Researcher: The binder covers a largely helical surface, mixing aromatic and charged side chains, on a cytochrome b5 heme-binding domain-containing protein from flowering plants (Mesangiospermae).

The target sequence, possibly one domain of that protein, is: MAAELTAAQLRAYDGSDPSKPIYVSVRGKVYDVTSGRGFYGPGGAYAIFAGREASRALGKMSKDDADVSGDLSGLSDKELGVLADWETKFQAKYPVVARLTE

The starting binder is a nanobody: DVQLVESGGGLVQPGGSLRLSCAASGFTGPIDMEGWFRQAPGKEREFIGSIFVRFKTPFYAVSEKGRFTISRDNSKNTLYLQMNSLRPEDTAVYYCAADVGSSPGDAFDYWGQGTLVTVSS

Folding the sequences together gives this model.
């Protein structure tokens, strides 16, 4: 795998174009969550994360748009543990297709 | 055998509250995540929210408006859905589901039979 995506490029994979896969980045690894489109596709419970780096929001279990980012500053040990559980679930269920670059 | 059994459904007036329970039994390993869903007559099944069992931290569907609370009592292996300010449109069969982390995709591995909630005067 040689693919890298910027945050701007990642946004093209937000589920709005049904001909494209749906991607979510967690801790800088970009997962293809297309098989989970019931959750990540338009109108889905996790649609806010599609095409985005979601680590902070996942750790905080937040649906606030301002928390959809890779900024882990200020997260408690419990929140970091929740993020690790999410990361484990993504690794078990979805293929990694790219790394998110700065 | 693995079972999820919902209870606590019934008839309630608009504005009322109910607490649903989902008792899990027969699992040979840990449950990773549990969720609540509902299906109203003639509608598609709707995700309400989920919880990681280890940390008991809930996550709610974006459409959830703060009337419902998910919690879990790990000593009783029981998931709860507290529903407040109920409206007639909340009438549905409510299901719990469990994910043990082995299935690909977003499918939950096990499902309960459901419990009916009717909100009517």
């Amino acid at each position: 795998m040689a693919a890298e995506l910027t945050a701007a490029q990642l946004r093209a994979y937000d589920g709005s174009d049904p001909s494209k896969p749906i991607y979510v980045s967690v801790r800088g690894k970009v997962y293809d969550v297309t098989s989970g489109r019931g959750f990540y596709g338009p109108g889905g419970a996790y649609a806010i994360f599609a095409g985005r780096e979601a680590s902070r929001a996942l750790g905080k279990m937040s649906k606030d748009d301002a928390d959809v980012s890779g900024d882990l500053s200020g997260l408690s040990d419990k929140e970091l543990g929740v993020l690790a559980d999410w990361e484990t679930k993504f690794q078990a269920k979805y293929p990694v297709v790219a790394r998110l670059t700065e | 055998d693995v079972q999820l059994v919902e209870s606590g459904g019934g008839l309630v007036q608009p504005g009322g509250s109910l607490r649903l329970s989902c008792a899990a039994s027969g699992f040979t390993g840990p449950i990773d995540m549990e969720g609540w869903f509902r299906q109203a007559p003639g509608k598609e099944r709707e995700f309400i929210g989920s919880i990681f069992v280890r940390f008991k931290t809930p996550f709610y569907a974006v459409s959830e408006k703060g009337r419902f609370t998910i919690s879990r009592d790990n000593s009783k292996n029981t998931l709860y859905l507290q529903m407040n300010s109920l409206r007639p449109e909340d009438t549905a069969v409510y299901y719990c589901a469990a994910d043990v982390g082995s299935s690909p995709g977003d499918a939950f591995d096990y499902w309960g039979q459901g419990t009916l909630v009717t909100v009517s005067s």

How do they meet?

Modeller: All structures and binding changes here are computed predictions, not laboratory measurements. Numbering runs sequentially along each chain, without an antibody scheme. The binder's CDR2 loop lies against target Tyr46, Met61 and the helix running from Lys78, which CDR1 also touches. CDR3 reaches target Phe39, Lys89 and Lys93, and the framework adds contacts around target Ala45 and Lys63.

Researcher: What comes of mutating binder phenylalanine 55 to leucine in CDR2 and aspartate 99 to tyrosine in CDR3?

Modeller: Predicted affinity is lower. In the parent, meaning the best design so far, Phe55 rests on target Lys78, Gly81, Val82 and Asp85, while Asp99 forms salt bridges with target Lys89 and Lys93. The candidate cannot be placed reliably, and neither mutation can be singled out.

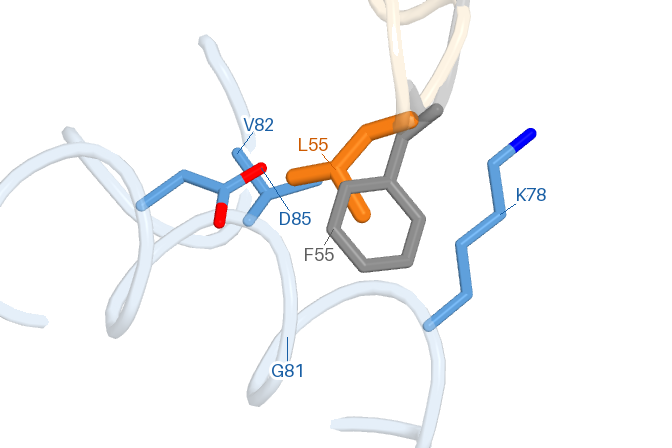
Phenylalanine 55 to leucine is overlaid on the parent's pose, with the old side chain gray, the new one orange, and target Lys78, Gly81, Val82 and Asp85 blue. Throughout, dashed lines are the polar contacts of just the one model drawn; the description keeps to bonds found in a majority of the models.

Researcher: And aspartate 32 to histidine in CDR1, with phenylalanine 52 to methionine in CDR2?

Modeller: The calculation favors this pair, which becomes the parent. Position 32 gives up its salt bridge to target Lys89. Met52 keeps target Met61, Asp85 and Trp86 but trades Lys89 for Val82, while binder Phe37 and Ala107 gain target Phe39. Flexible methionine may let the interface resettle, though either mutation could be responsible.

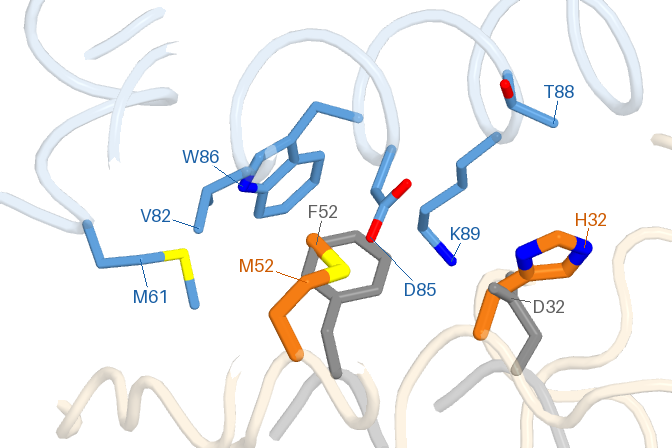
Phenylalanine 52 to methionine and aspartate 32 to histidine appear with target Met61, Val82, Asp85, Trp86 and Lys89.

Researcher: How about phenylalanine 59 to asparagine in CDR2, with aspartate 106 to serine in CDR3?

Modeller: They are predicted to diminish binding greatly. The parent's Phe59 lies against target Tyr46, Met61 and Lys63, and Asp106 has a backbone hydrogen bond with target Lys93. No dependable pose emerges for the candidate, so lost hydrophobic packing is only a possible cause.

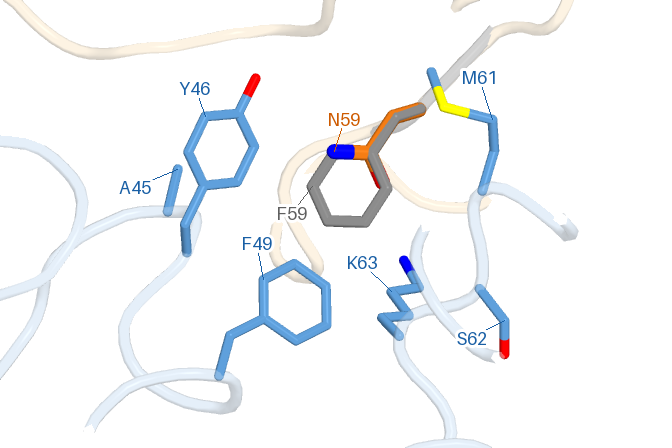
Phenylalanine 59 to asparagine is overlaid on the parent's pose near target Tyr46, Phe49, Met61 and Lys63.

Researcher: What does threonine 57 to leucine do in CDR2?

Modeller: It is computed to be unfavorable. Leucine retains threonine's contact with target Met61 and also reaches Lys78. The contacts do not explain the decline.

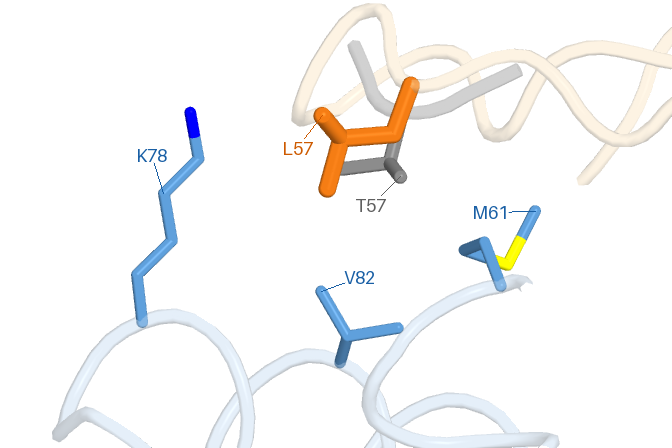
Threonine 57 to leucine is shown with target Met61, Lys78 and Val82.

Researcher: In CDR3, what about serine 103 to arginine with proline 104 to methionine?

Modeller: Predicted affinity is about the same, so the parent stays. Ser103's backbone hydrogen bond with target Lys93 gives way to glancing contact with Ala92 and Lys93. Pro104 only grazes that lysine, and Met104 finds no lasting partner, suggesting these side chains contribute little.

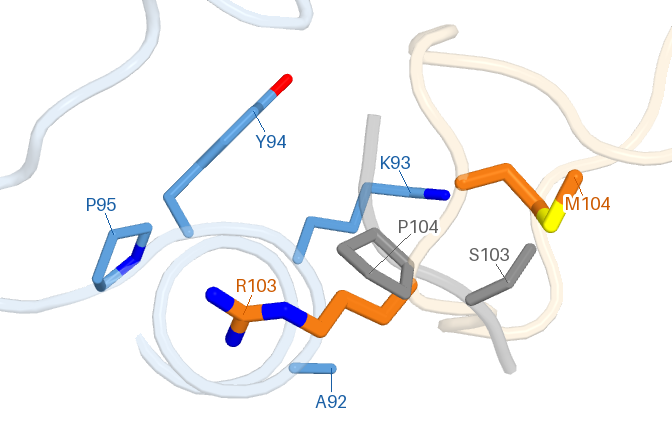
Serine 103 to arginine and proline 104 to methionine appear beside target Ala92, Lys93, Tyr94 and Pro95.

Researcher: And aspartate 99 to glycine with serine 103 to lysine?

Modeller: That candidate is strongly disfavored by the calculation, and its placement is uncertain. Glycine cannot make Asp99's salt bridges to target Lys89 and Lys93, and Lys103 adds positive charge where serine bonds to Lys93. A poorer charge match is plausible, but the effects are not separated.

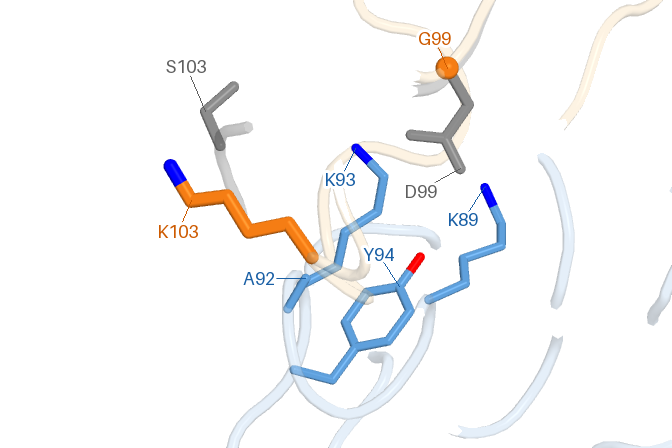
Aspartate 99 to glycine and serine 103 to lysine are overlaid on the parent's pose near target Lys89, Ala92 and Lys93.

Researcher: How does phenylalanine 55 to threonine fare?

Modeller: It is predicted to diminish binding. Threonine still touches target Lys78 and Val82 and adds a backbone hydrogen bond with Lys78, but loses the packing against Gly81 and Asp85. A broad ring probably covers this stretch of helix better, since glycine leaves room for it.

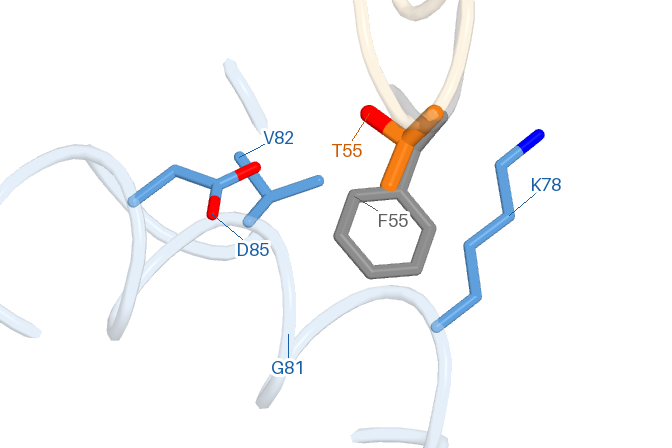
Phenylalanine 55 to threonine is drawn with target Lys78, Gly81, Val82 and Asp85.

Researcher: What about phenylalanine 55 to tyrosine, with alanine 107 to glutamate in CDR3?

Modeller: Predicted affinity is much higher, and both mutations pass into the new parent. Tyr55 covers target Lys78, Gly81 and Val82, though no longer Asp85. Glu107 keeps alanine's contact with target Phe39 and backbone hydrogen bond with Lys89. It adds packing against target Tyr46 and Lys89, a salt bridge to Lys89 and a hydrogen bond to Tyr94, apparently reaching polar partners that alanine cannot.

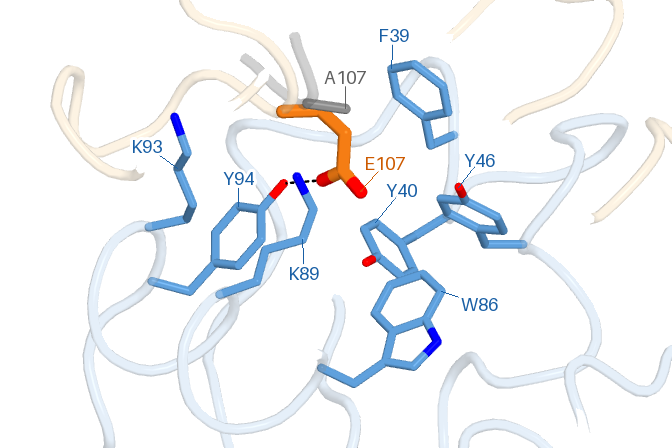
Alanine 107 to glutamate is shown among target Phe39, Tyr40, Tyr46, Lys89 and Tyr94.

Researcher: What follows from glycine 105 to arginine in CDR3?

Modeller: The calculation disfavors it. Backbone hydrogen bonds with target Ser35 and Lys93 persist, and arginine adds packing against Ser35, while binder Asp99 loses packing against target Lys89. Those changes explain little; the loop may prefer glycine's flexibility, or less positive charge near the lysines.

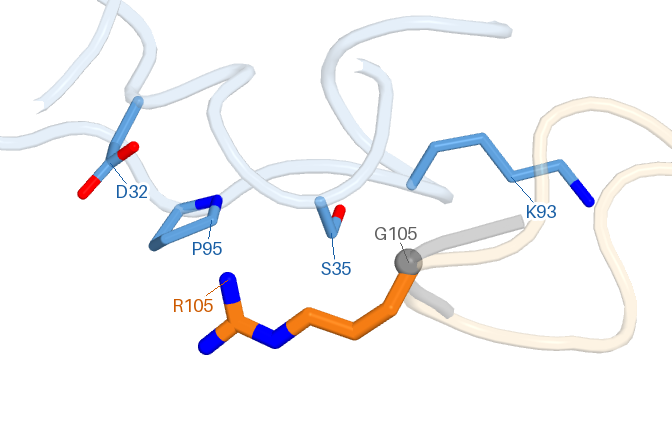
Glycine 105 to arginine appears with the target's Asp32, Ser35, Lys93 and Pro95.

Researcher: And aspartate 99 to tyrosine by itself?

Modeller: Predicted affinity is lower. Tyrosine touches target Lys89 and Lys93 but cannot replace the salt bridges. Binder Gly105 and Glu107 also lose backbone hydrogen bonds to the target, so aspartate may help position the whole loop.

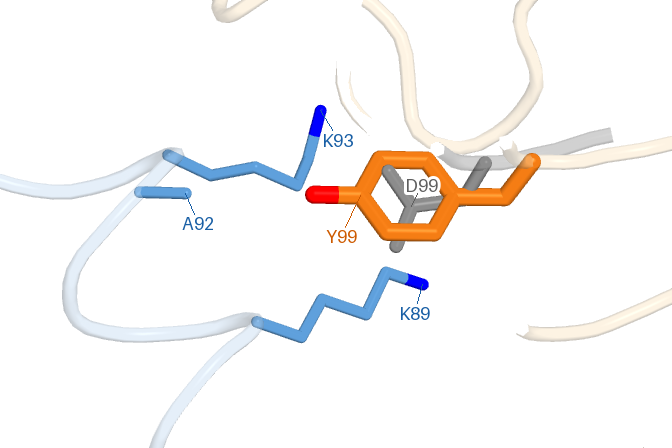
Aspartate 99 to tyrosine is drawn beside target Lys89, Ala92 and Lys93.

Researcher: What of aspartate 99 to tryptophan?

Modeller: This is computed to be highly unfavorable. The salt bridges give way to packing against target Lys89 and Ala92. Binder Gly105 loses its hydrogen bonds, and Phe108 leaves target Phe39. Bulk probably compounds the loss of charge.

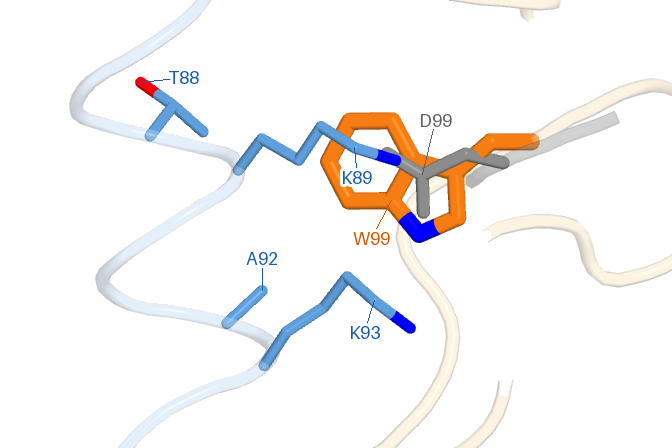
Aspartate 99 to tryptophan is shown with target Thr88, Lys89, Ala92 and Lys93.

Researcher: What happens on reverting tyrosine 55 to phenylalanine?

Modeller: Predicted affinity is essentially unchanged, and the parent keeps Tyr55. Either ring covers target Lys78, Gly81 and Val82, so the hydroxyl seems dispensable. This also points to Glu107 as the source of the gain when it arrives alongside Tyr55.

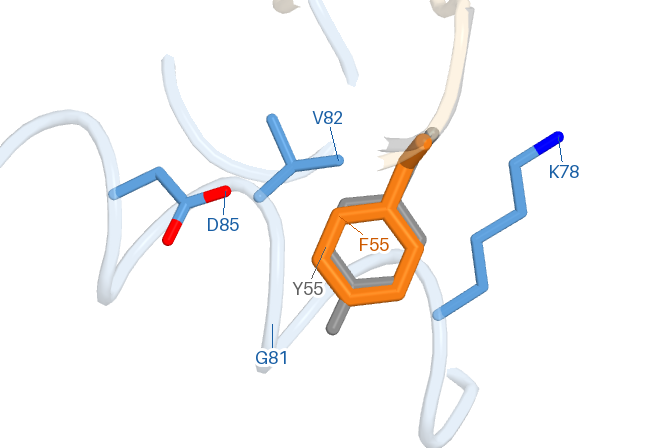
Tyrosine 55 to phenylalanine appears against target Lys78, Gly81, Val82 and Asp85.

Researcher: How about phenylalanine 59 to methionine with glutamate 107 to isoleucine?

Modeller: Together they are predicted to diminish binding. Met59 retains target Tyr46, Phe49, Met61 and Lys63 but loses Ala45. Ile107 sits against target Phe39, Tyr40 and Tyr46, without the salt bridge to Lys89 or hydrogen bond to Tyr94. Those polar losses are a likely cause, although methionine's share is unknown.

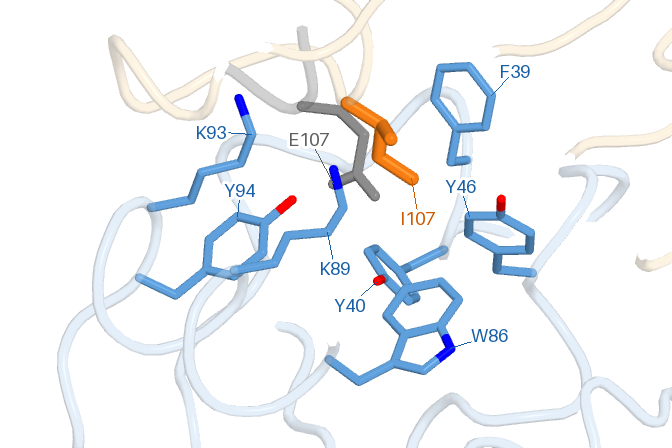
Glutamate 107 to isoleucine is drawn among target Phe39, Tyr40, Tyr46, Lys89 and Tyr94.

Researcher: And aspartate 106 to serine alone?

Modeller: It is computed to be about neutral, so Asp106 stays. The hydrogen bond with target Lys93 survives, as suits a backbone contact. That casts suspicion on Asn59 in the earlier candidate containing Ser106, though the parent differs.

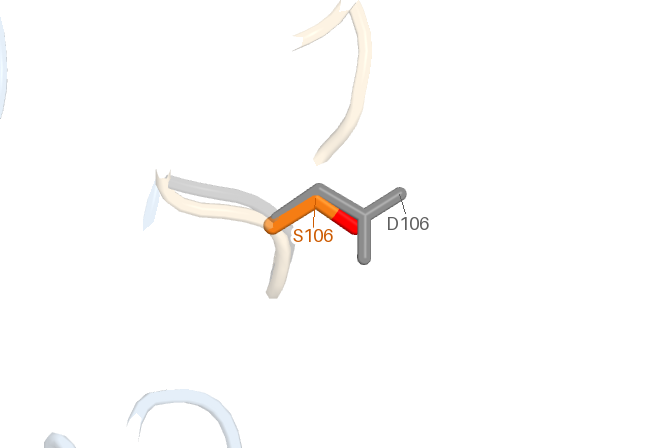
Aspartate 106 to serine is shown with no target residue near enough to draw.

Researcher: What does aspartate 99 to glutamine do?

Modeller: Predicted affinity is far lower. Glutamine touches target Lys89 and Lys93 without forming salt bridges. Binder Gly105 loses its hydrogen bond with target Ser35, and Glu107 its backbone bond with Lys89. Since even a polar amide cannot substitute, negative charge appears to be what matters.

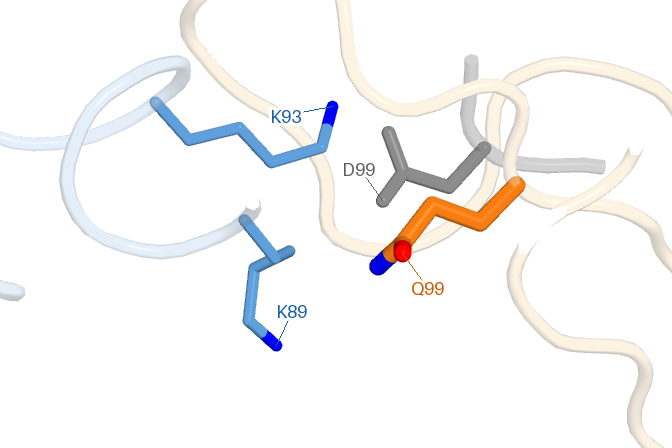
Aspartate 99 to glutamine appears with target Lys89 and Lys93.

Researcher: And aspartate 106 to proline?

Modeller: That mutation is disfavored by the calculation. Its own backbone bond with target Lys93 remains, but neighboring Gly105 loses its bonds to target Ser35 and Lys93. Given that serine is tolerated, proline's constrained backbone probably distorts the loop.

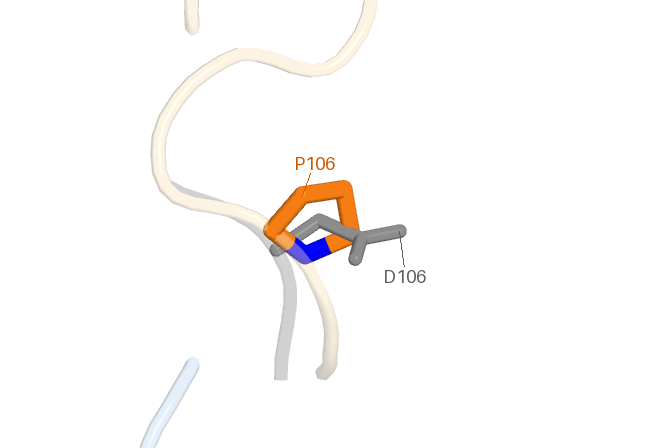
Aspartate 106 to proline is drawn without target residues, as none lies close enough.

Researcher: How does glycine 101 to leucine fare in CDR3?

Modeller: It is predicted to boost binding and joins the parent. Glycine only brushes target Ala92 and Lys93, whereas leucine settles against Lys89 and Ala92, plausibly covering alanine's methyl group and lysine's hydrocarbon stem. Binder His32 also gains packing against target Asp85 and Thr88 and a hydrogen bond to Asp85's backbone, although binder Phe47 leaves target Phe39.

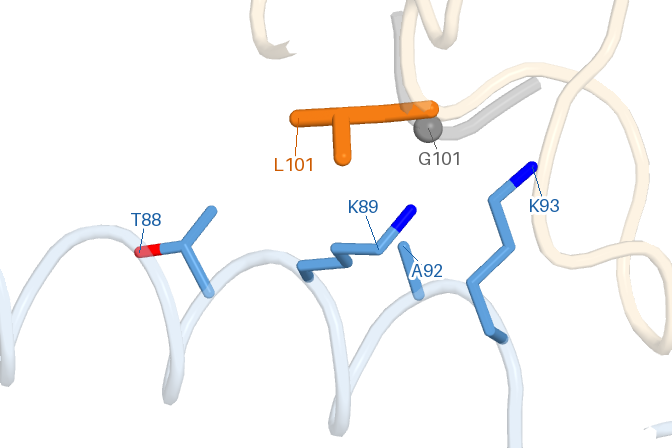
Glycine 101 to leucine is shown beside target Thr88, Lys89, Ala92 and Lys93.

Researcher: What about glutamate 107 to isoleucine alone, in this parent?

Modeller: The calculation strongly disfavors it. Isoleucine still contacts target Phe39, Tyr40 and Tyr46, but loses glutamate's hydrogen bonds to Tyr40 and Tyr94, along with the salt bridge and backbone bond to Lys89. Despite its aromatic lining, this site seems to need a partner for its hydroxyl groups and positive charge.

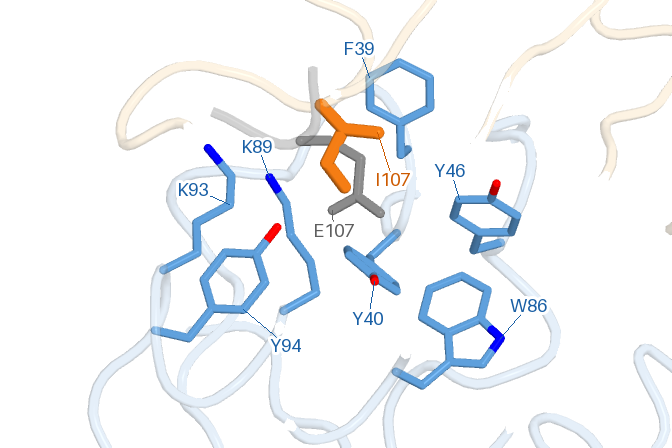
Glutamate 107 to isoleucine appears with target Phe39, Tyr40, Tyr46, Lys89, Lys93 and Tyr94.

Researcher: Which design is best overall?

Modeller: The one combining aspartate 32 to histidine, phenylalanine 52 to methionine, phenylalanine 55 to tyrosine, glycine 101 to leucine and alanine 107 to glutamate. Its predicted affinity is far higher than the starting design's, and its interface is modelled with confidence.

Its sequence is: DVQLVESGGGLVQPGGSLRLSCAASGFTGPIHMEGWFRQAPGKEREFIGSIMVRYKTPFYAVSEKGRFTISRDNSKNTLYLQMNSLRPEDTAVYYCAADVLSSPGDEFDYWGQGTLVTVSS

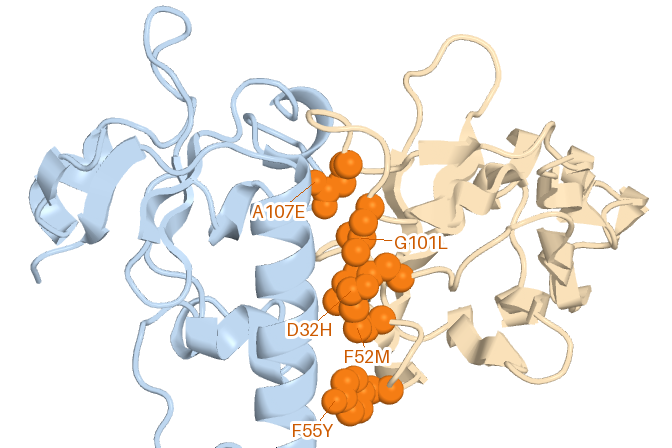
The final complex shows the target in pale blue, the binder in pale orange, and side chains that differ from the start as orange spheres.

Researcher: So what does this target want from a binder?

Modeller: The predictions chiefly favor well-placed negative charge in CDR3: aspartate at 99, pairing with target Lys89 and Lys93, and glutamate at 107, reaching target Lys89, Tyr40 and Tyr94. Placement matters, since the charge at binder position 106 appears dispensable.

Around those anchors, they favor leucine at 101 against target Lys89 and Ala92, and an aromatic ring at 55 over target Gly81 and Val82. Keeping phenylalanine at 59, against target Tyr46 and Met61, has less direct support, and binder His32 and Met52 are supported only as a pair.

They argue against uncharged replacements at 99, isoleucine at 107, threonine at 55 and leucine at 57. Arginine at 105 and proline at 106, where the loop holds the target through backbone hydrogen bonds, are also disfavored. On this surface, extra packing does not make up for lost salt bridges in predicted affinity.